The target is a bacterial enzyme of the adenylate kinase family: MRKIIVFGNSGSGKSTLAKELRDEGLAHLDLDILAWLPSDPPKRQPIEQAHEQIQTFISKSNEWVVEGCYADLLELVKPFANEAIFMNLSTQLCQENARNRPWEPHKYESKEAQDDNLPMLLDWIAGYMERDDSLSYSAHSNLFQDFLGKKTEITSNKERHNKPLKSDAEKRAF

The starting design was a 66-residue minibinder: QLSAAYWHSGIGMMMAMMAHRYLAKLEKEKKTASKEEKKEIKKEERATKRLLKRLEKAYKEYKKSQ

Structure prediction before any mutation:
């Protein structure tokens, strides 16, 4: 039974890996959909409401991947996870991945909108090592170091492509 | 009004991301929406685009202050 948390910087490939795991049969939760309330200005959803939604998601499947950059939310998932994957690419690689990303129609209403947002995203990616919030390298590194289950650190795009996926025999068994 | 402080704390980037996700969701919903539902979706689109314009202005101010 695989119960996986995947985290790292924007542009590190965490969404891509999570979608690959979903295609193998794991339920997928993107924490971006839980983290924020629709308001002006937007604000973080209270942690207790996000916790309830996490528990609801976890109760619906025995195999899942939860992915995101929010260490405070990942800490709520951690007691139920048996595997952690830290997408620890350099900020330069994350920026390059962001520049090369095809249009993501679930995240941006158009290619033009994605391209227009790119300068802000590149600045955000560049700050990962220097911030001290729950979205930072420091928070993700602490989460990873403290994790007691199976853990994998990925530091290059090549390592991500080489990560073994579930075999056909494992898919049939679950 | 949105301030350069939002960009210093990283909140501005997350707001922009969530606004774009919402606009992407509305584009999908529009494809199967009734005439009345489309009117409501277009109101939401206009409001969300105004938020994005304010965030872009605040970002430019933040960059100037660095």
């Amino acid at each position: 039974m695989r119960k996986i948390i995947v985290f790292g910087n924007s542009g590190s490939g965490k969404s891509t890996l999570a979608k690959e795991l979903r295609d193998e049969g794991l339920a997928h939760l993107d924490l971006d959909i839980l983290a924020w309330l629709p308001s002006d200005p937007p604000k973080r959803q209270p942690i207790e409401q996000a916790h309830e939604q996490i528990q609801t998601f976890i109760s619906k499947s025995n195999e899942w991947v939860v992915e995101g950059c929010y260490a405070d939310l990942l800490e709520l998932v951690k007691p139920f996870a048996n595997e952690a994957i830290f997408m620890n690419l350099s900020t330069q690689l994350c920026q390059e991945n962001a520049r090369n990303r095809p249009w993501e129609p679930h995240k941006y209403e158009s290619k033009e909108a994605q391209d227009d947002n790119l300068p802000m995203l590149l600045d955000w990616i560049a700050g990962y090592m220097e911030r001290d919030d729950s979205l930072s390298y420091s928070a993700h590194s602490n989460l990873f170091q403290d994790f007691l289950g199976k853990k994998t650190e990925i530091t290059s795009n090549k390592e991500r492509h080489n990560k073994p996926l579930k075999s056909d025999a494992e898919k049939r068994a679950f | 009004q949105l301030s350069a402080a939002y960009w210093h704390s990283g909140i501005g980037m997350m707001m922009a991301m969530m606004a774009h996700r919402y606009l992407a969701k509305l584009e999908k919903e529009k494809k199967t929406a009734s005439k009345e539902e489309k009117k409501e979706i277009k109101k939401e689109e206009r409001a969300t685009k105004r938020l994005l314009k304010r965030l872009e202005k605040a970002y430019k101010e933040y960059k100037k202050s660095q």

The site on the target included a nonpolar patch (Met120, Leu121, Trp124), a loop carrying Trp36, Pro41 and Pro42, the acidic Asp30 and Asp32, and a loop from Pro105 to Glu109. The binder's second helix made most of the contacts, helped by its third.

All structures and binding effects here were computed, not measured. Each variant was compared with the parent sequence, the best design up to that point. Substitutions are always in the binder, and the residues they touch are the target's.

The first variant was A16L/L51V. Ala16 had grazed the target's Asn117, and Leu51 had rested on Pro42. The variant was predicted to underperform the parent sequence. Leu16 reached Met120 and Val51 shifted to Asp40 and Pro41, but the binder's Trp7 lost Met120 and its His20 lost Asn117. The bulkier leucine may have displaced useful packing.

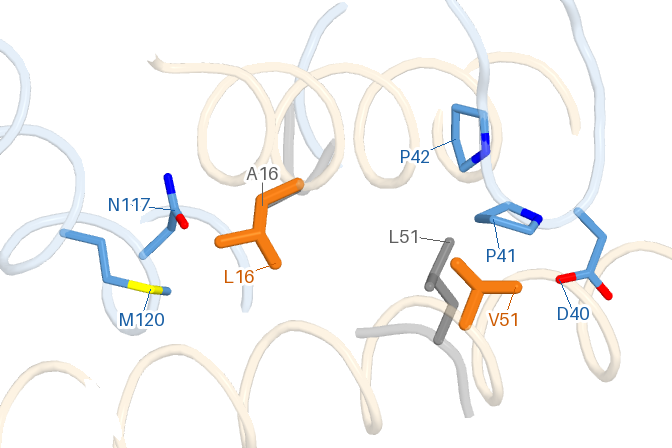
L51V and A16L near the target's Pro42, Asn117 and Met120, with old side chains gray, new ones orange and target residues blue. Here and below, any dashes link polar atoms that lie close in one sampled model; a bond that most other predictions lack is treated as absent in the text.

In I11V/M15V, Ile11 had no steady contact, while Met15 had lain against Pro41 and Pro42. Predicted binding remained comparable. Val11 stayed clear of the target and Val15 kept only Pro42, suggesting that methionine's longer reach was dispensable.

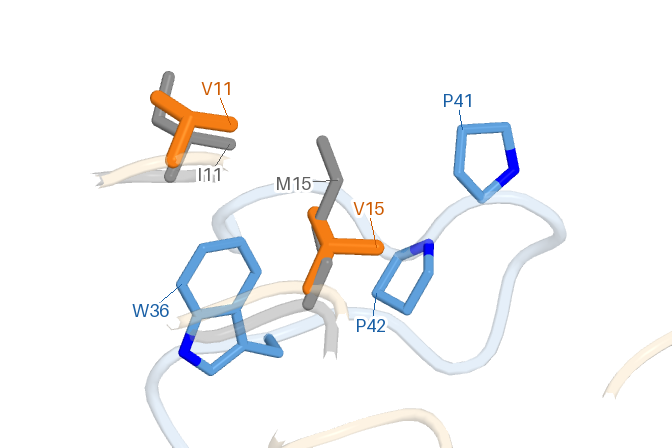
M15V and I11V with the target's Trp36, Pro41 and Pro42.

M13F/E56K replaced Met13, which sat on Met120, Leu121 and Trp124, and Glu56, which had no lasting partner. The computed effect was favorable, and this became the parent sequence. Phe13 covered the same patch, Lys56 leaned on Met120, and the binder's Tyr59 gained a hydrogen bond to the target's Pro119 backbone. A rigid ring may suit this nonpolar surface, but either substitution could have supplied the gain.

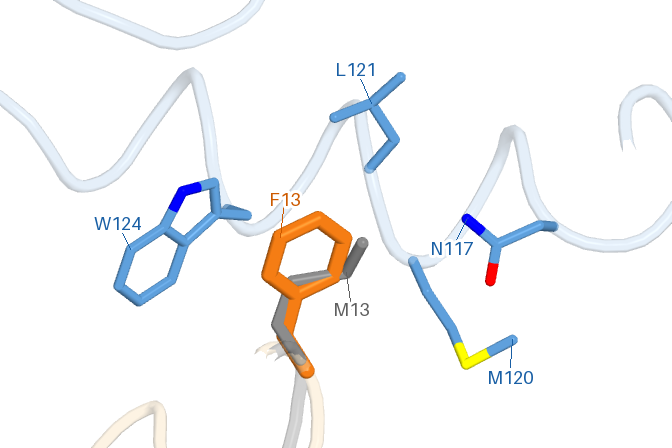
M13F with the target's Met120, Leu121 and Trp124.

Next came A24V/K63R. Ala24 had nestled against His106, Lys107 and Tyr108, and Lys63 had formed a salt bridge with Asp123. Modelled binding stayed level. Val24 traded Lys107 for Glu109, and Arg63 kept the bridge, as its positive charge would suggest.

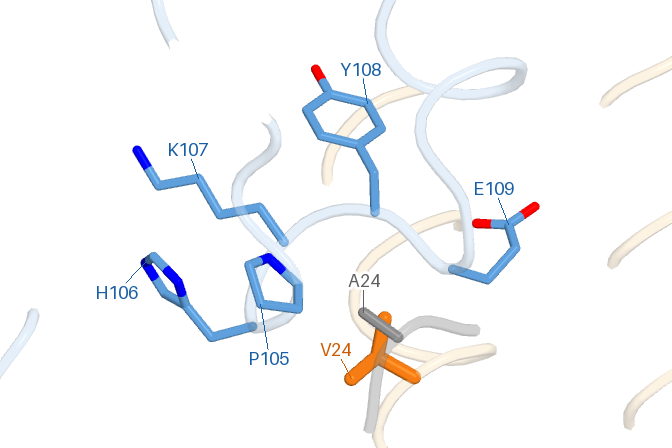
A24V beside the target's loop from Pro105 to Glu109.

H20E/L51F changed His20, which touched Tyr108 and Asn117 and hydrogen-bonded to Glu109, along with Leu51 on Pro42. The pair was predicted to be neutral. Glu20 kept Tyr108 and hydrogen-bonded to Asn117 instead, while Phe51 spanned Pro41 and Pro42. The binder's Arg54 lost its salt bridge to the target's Asp40, so gains and losses may have cancelled.

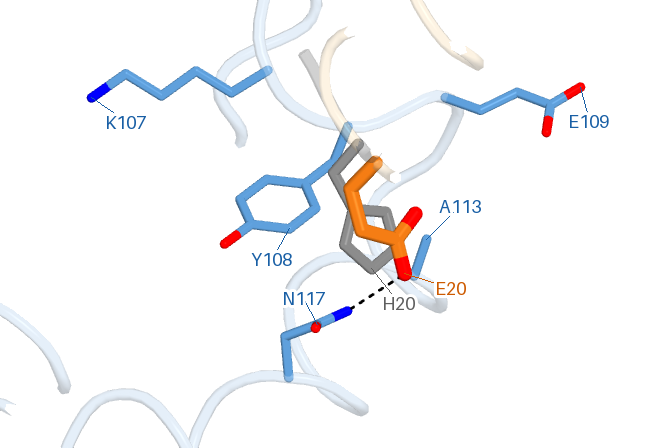
H20E with the target's Tyr108, Glu109 and Asn117.

In A16Q/R21A, Ala16 had only brushed Asn117 and Met120, whereas Arg21 had formed salt bridges with Asp30 and Asp32 and a backbone hydrogen bond with Lys107. No net effect on binding was predicted. The binder took a different pose, however, with Gln16 on Pro42 and Ala21 just reaching Trp124. The tie therefore said little about arginine's worth in the original arrangement.

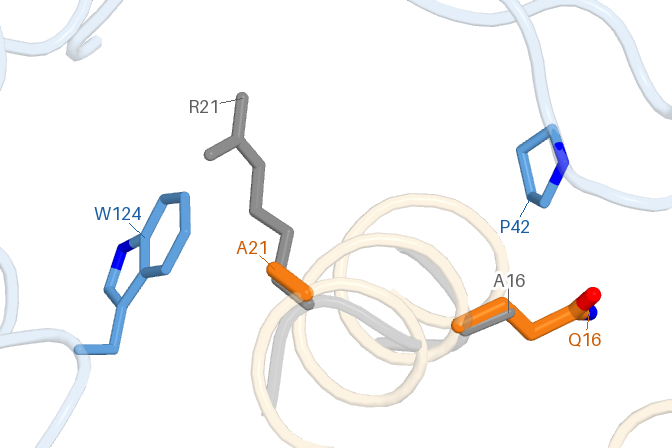
R21A and A16Q with the target's Pro42 and Trp124, the old binder laid onto the new pose.

M14P/M15I altered Met14, which contacted Trp36, Tyr70, Trp124 and Leu135, and Met15, which lay on Pro41 and Pro42. This binder was predicted to outperform the parent sequence and took its place. Pro14 kept only Trp36 and Trp124, and Ile15 touched Trp36 and Pro42. Elsewhere, the binder's Ile11, Met17 and Met18 picked up the target's Trp36, Tyr108 and Pro42, respectively. Proline often disrupts helices, but here its compact ring may have let the neighbors settle closer.

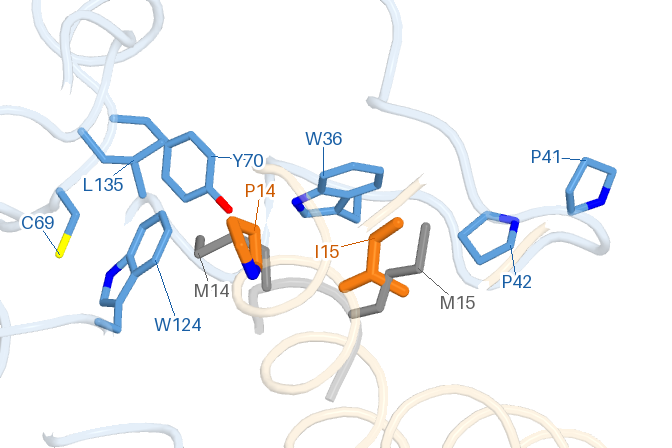
M14P and M15I with the target's Trp36, Pro42, Tyr70, Trp124 and Leu135.

L23N/A24G replaced Leu23, which leaned on Glu109, and Ala24, which touched His106 and Tyr108. Predicted binding deteriorated. Asn23 still met Glu109, but Gly24 only skimmed the loop. Losing alanine's methyl group probably loosened the fit, and both new residues favor helices less than the old ones.

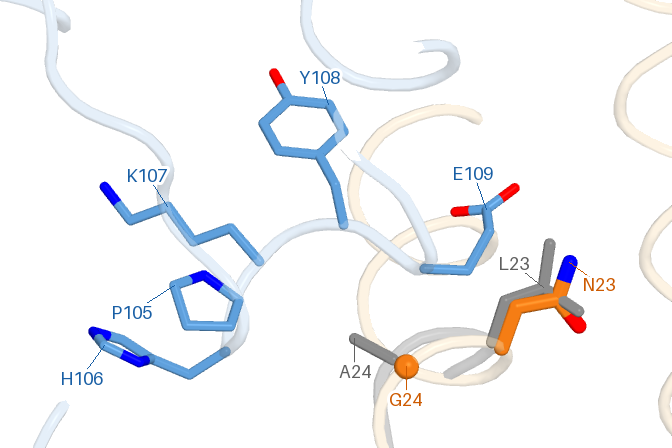
A24G and L23N with the target's His106, Tyr108 and Glu109.

A24M/L51Y enlarged Ala24, on His106 and Tyr108, and Leu51, on Pro42. The computed effect was unfavorable. Tyr51 kept Pro42 and Met24 touched everything from His106 to Glu109, yet the binder's Arg21 lost its backbone hydrogen bond to the target's Lys107. The long side chain may have pushed the loop away.

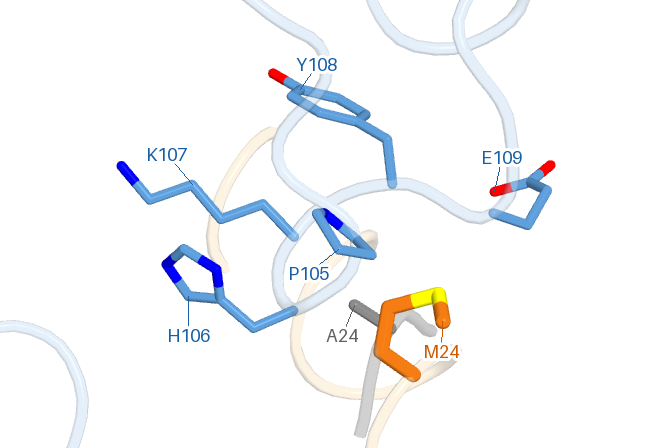
A24M with the target's His106, Lys107, Tyr108 and Glu109.

F13K/A24L changed Phe13 on the Met120, Leu121 and Trp124 patch, and again Ala24 on His106 and Tyr108. Modelled binding dropped sharply. Lys13 hydrogen-bonded to Ser10 but kept only Trp124 of the patch. Leu24 spread along the loop, and the backbone bond to Lys107 vanished as it had with methionine. A charge on a nonpolar surface and crowding at the loop were both plausible causes.

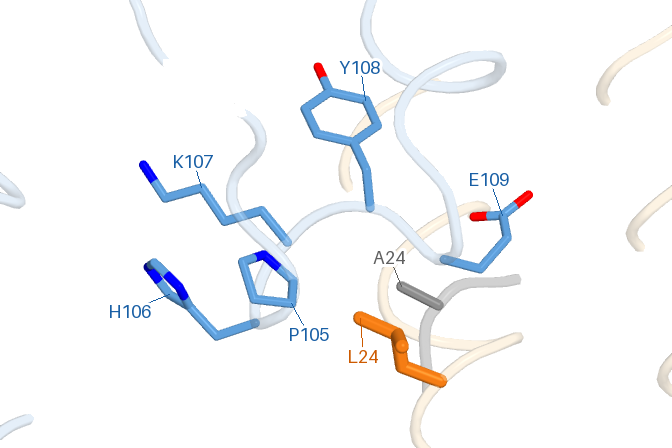
A24L with the target's loop from Pro105 to Glu109.

F13W/H20W put tryptophan in place of Phe13, on the nonpolar patch, and His20, which touched Tyr108 and hydrogen-bonded to Glu109. The pair was predicted to be detrimental. Trp13 kept the patch, and both rings reached Asn117 and Met120, but the hydrogen bond went. The binder's Ile11, Leu23 and Ala24 also lost contacts, suggesting that the extra bulk unseated the helix.

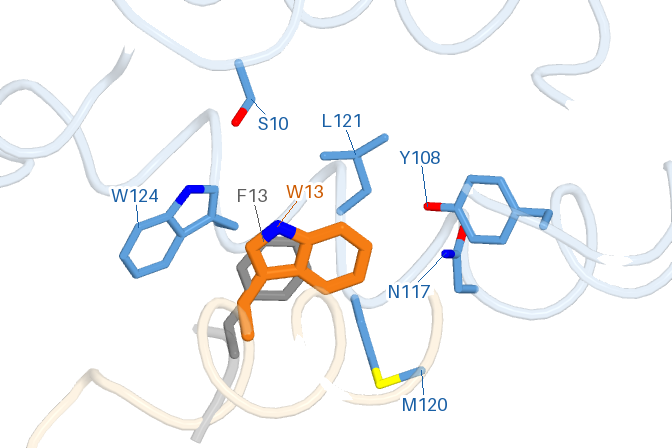
F13W with the target's Asn117, Met120, Leu121 and Trp124.

In Y22E/Y59F, Tyr22 had rested on Pro38, while Tyr59 had touched Met120 and hydrogen-bonded to Asp123. The models showed no net change in binding. Glu22 found no steady partner, and Phe59 lay against Pro119, Met120 and Asp123. Broader packing may have made up for the missing hydroxyl.

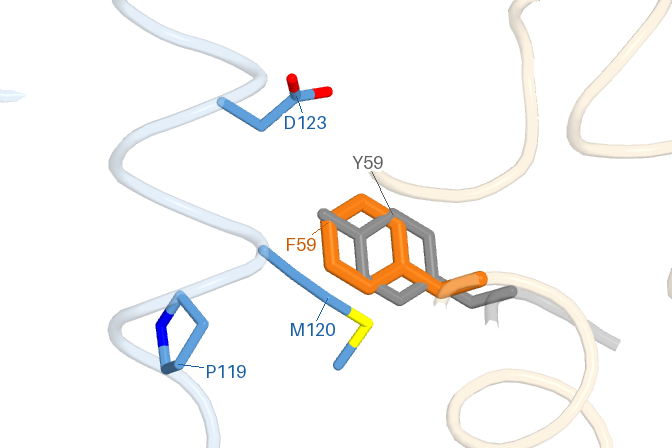
Y59F with the target's Pro119, Met120 and Asp123.

F13A/Y59F removed Phe13's ring from the nonpolar patch and the hydroxyl linking Tyr59 to Asp123. The variant was predicted to match the parent sequence. Ala13 touched only Trp124, Phe59 packed as in the previous variant, and the binder's His20 gained the target's Ala113 and Asn117. The contacts did not clearly explain this tolerance, but the ring at position 13 appeared not to be essential.

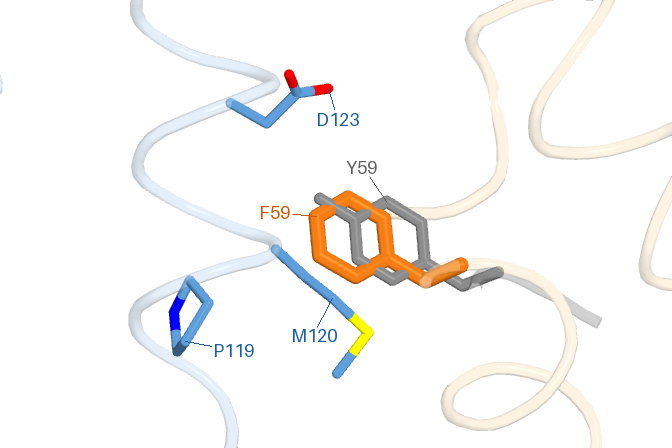
Y59F, from F13A/Y59F, with the target's Pro119, Met120 and Asp123.

P14V/K63R replaced Pro14, against Trp36 and Trp124, and Lys63, paired with Asp123. Predicted binding deteriorated greatly. Val14 kept both tryptophans, but Arg63 hardly reached Asp123, and the binder's Ile15, Met17 and Met18 lost contacts that had arrived with M14P/M15I. Since K63R had been tolerated in an earlier parent sequence, losing proline seemed the likelier cause.

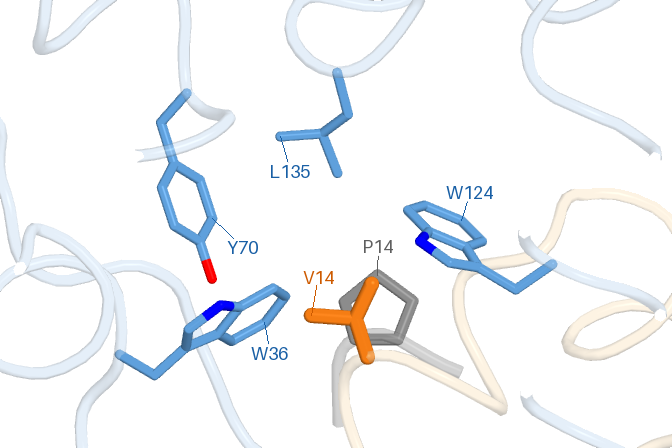
P14V with the target's Trp36 and Trp124.

P14M/H20R changed Pro14 on the same tryptophans and His20 on Tyr108 and Glu109. The computed effect was strongly unfavorable. Met14 regained Tyr70 and Leu135, and Arg20 formed salt bridges with Glu109 and Asp116. However, the binder's Met17 lost Tyr108, its Tyr22 lost Pro38, and its Arg21 lost the backbone bond to Lys107. The new contacts may have come at the expense of how the helix sat.

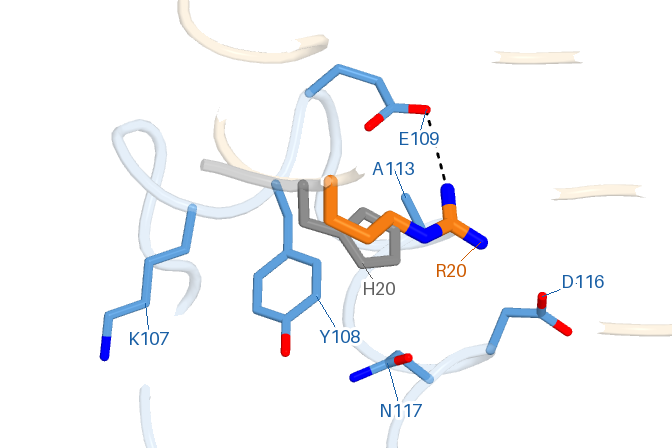
H20R with the target's Tyr108, Glu109 and Asp116.

In Y6R/R21Y, Tyr6 had grazed Pro41 and Pro42, and Arg21 had engaged Asp30, Asp32 and Lys107. Modelled binding fell steeply. The pose changed, with Arg6 on His106 and Tyr21 on Trp124 and Arg131. Both variants lacking Arg21 had moved, suggesting that its salt bridges fixed the binder's orientation, though their predicted binding differed widely.

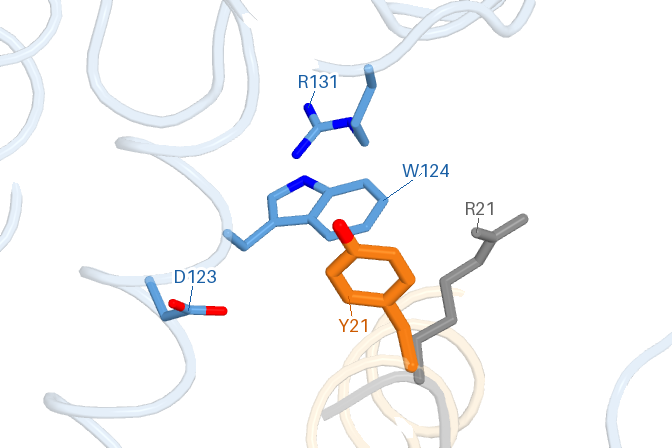
R21Y with the target's Asp123, Trp124 and Arg131, the old binder laid onto the new pose.

The best design carried M13F/M14P/M15I/E56K. It had a confidently modelled interface and was predicted to bind far better than the start: QLSAAYWHSGIGFPIAMMAHRYLAKLEKEKKTASKEEKKEIKKEERATKRLLKRLKKAYKEYKKSQ

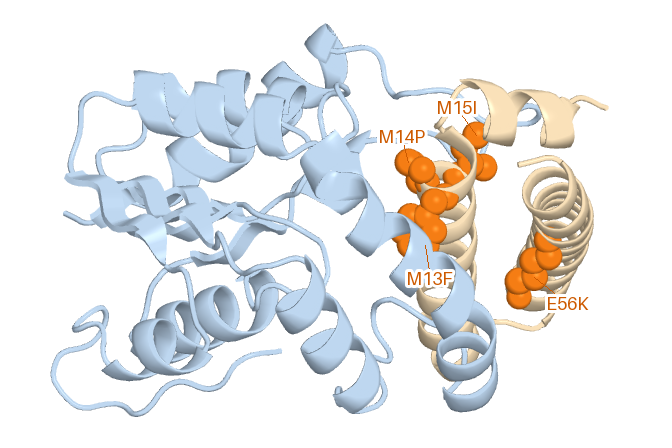
The final complex, with the target pale blue, the binder pale orange and side chains that differ from the start as orange spheres.

Since substitutions came in pairs, the preferences at individual positions are inferences. The predictions favor a nonpolar core on the binder's second helix: proline at 14 against the target's Trp36 and Trp124, supported by Ile11, Ile15 and Met18 on the Trp36 loop and Met17 on Tyr108. Position 13 suits phenylalanine over the target's Met120, Leu121 and Trp124, although alanine was tolerated.

Around that core, they favor arginine at 21 to hold the pose through the target's Asp30 and Asp32, a modest polar side chain at 20, and alanine, or at most valine, at 24 beside the His106 loop. On the third helix, leucine or phenylalanine at 51 can cover the target's Pro42, tyrosine or phenylalanine at 59 can cover Met120, and lysine at 63 pairs with Asp123.

The predictions argue against replacing Pro14, placing lysine or tryptophan at 13, adding bulk at 20, and using glycine or a long side chain at 24. Extra contacts at one position often came with losses for its neighbors, so the models favor side chains that let the whole helix lie close to the target.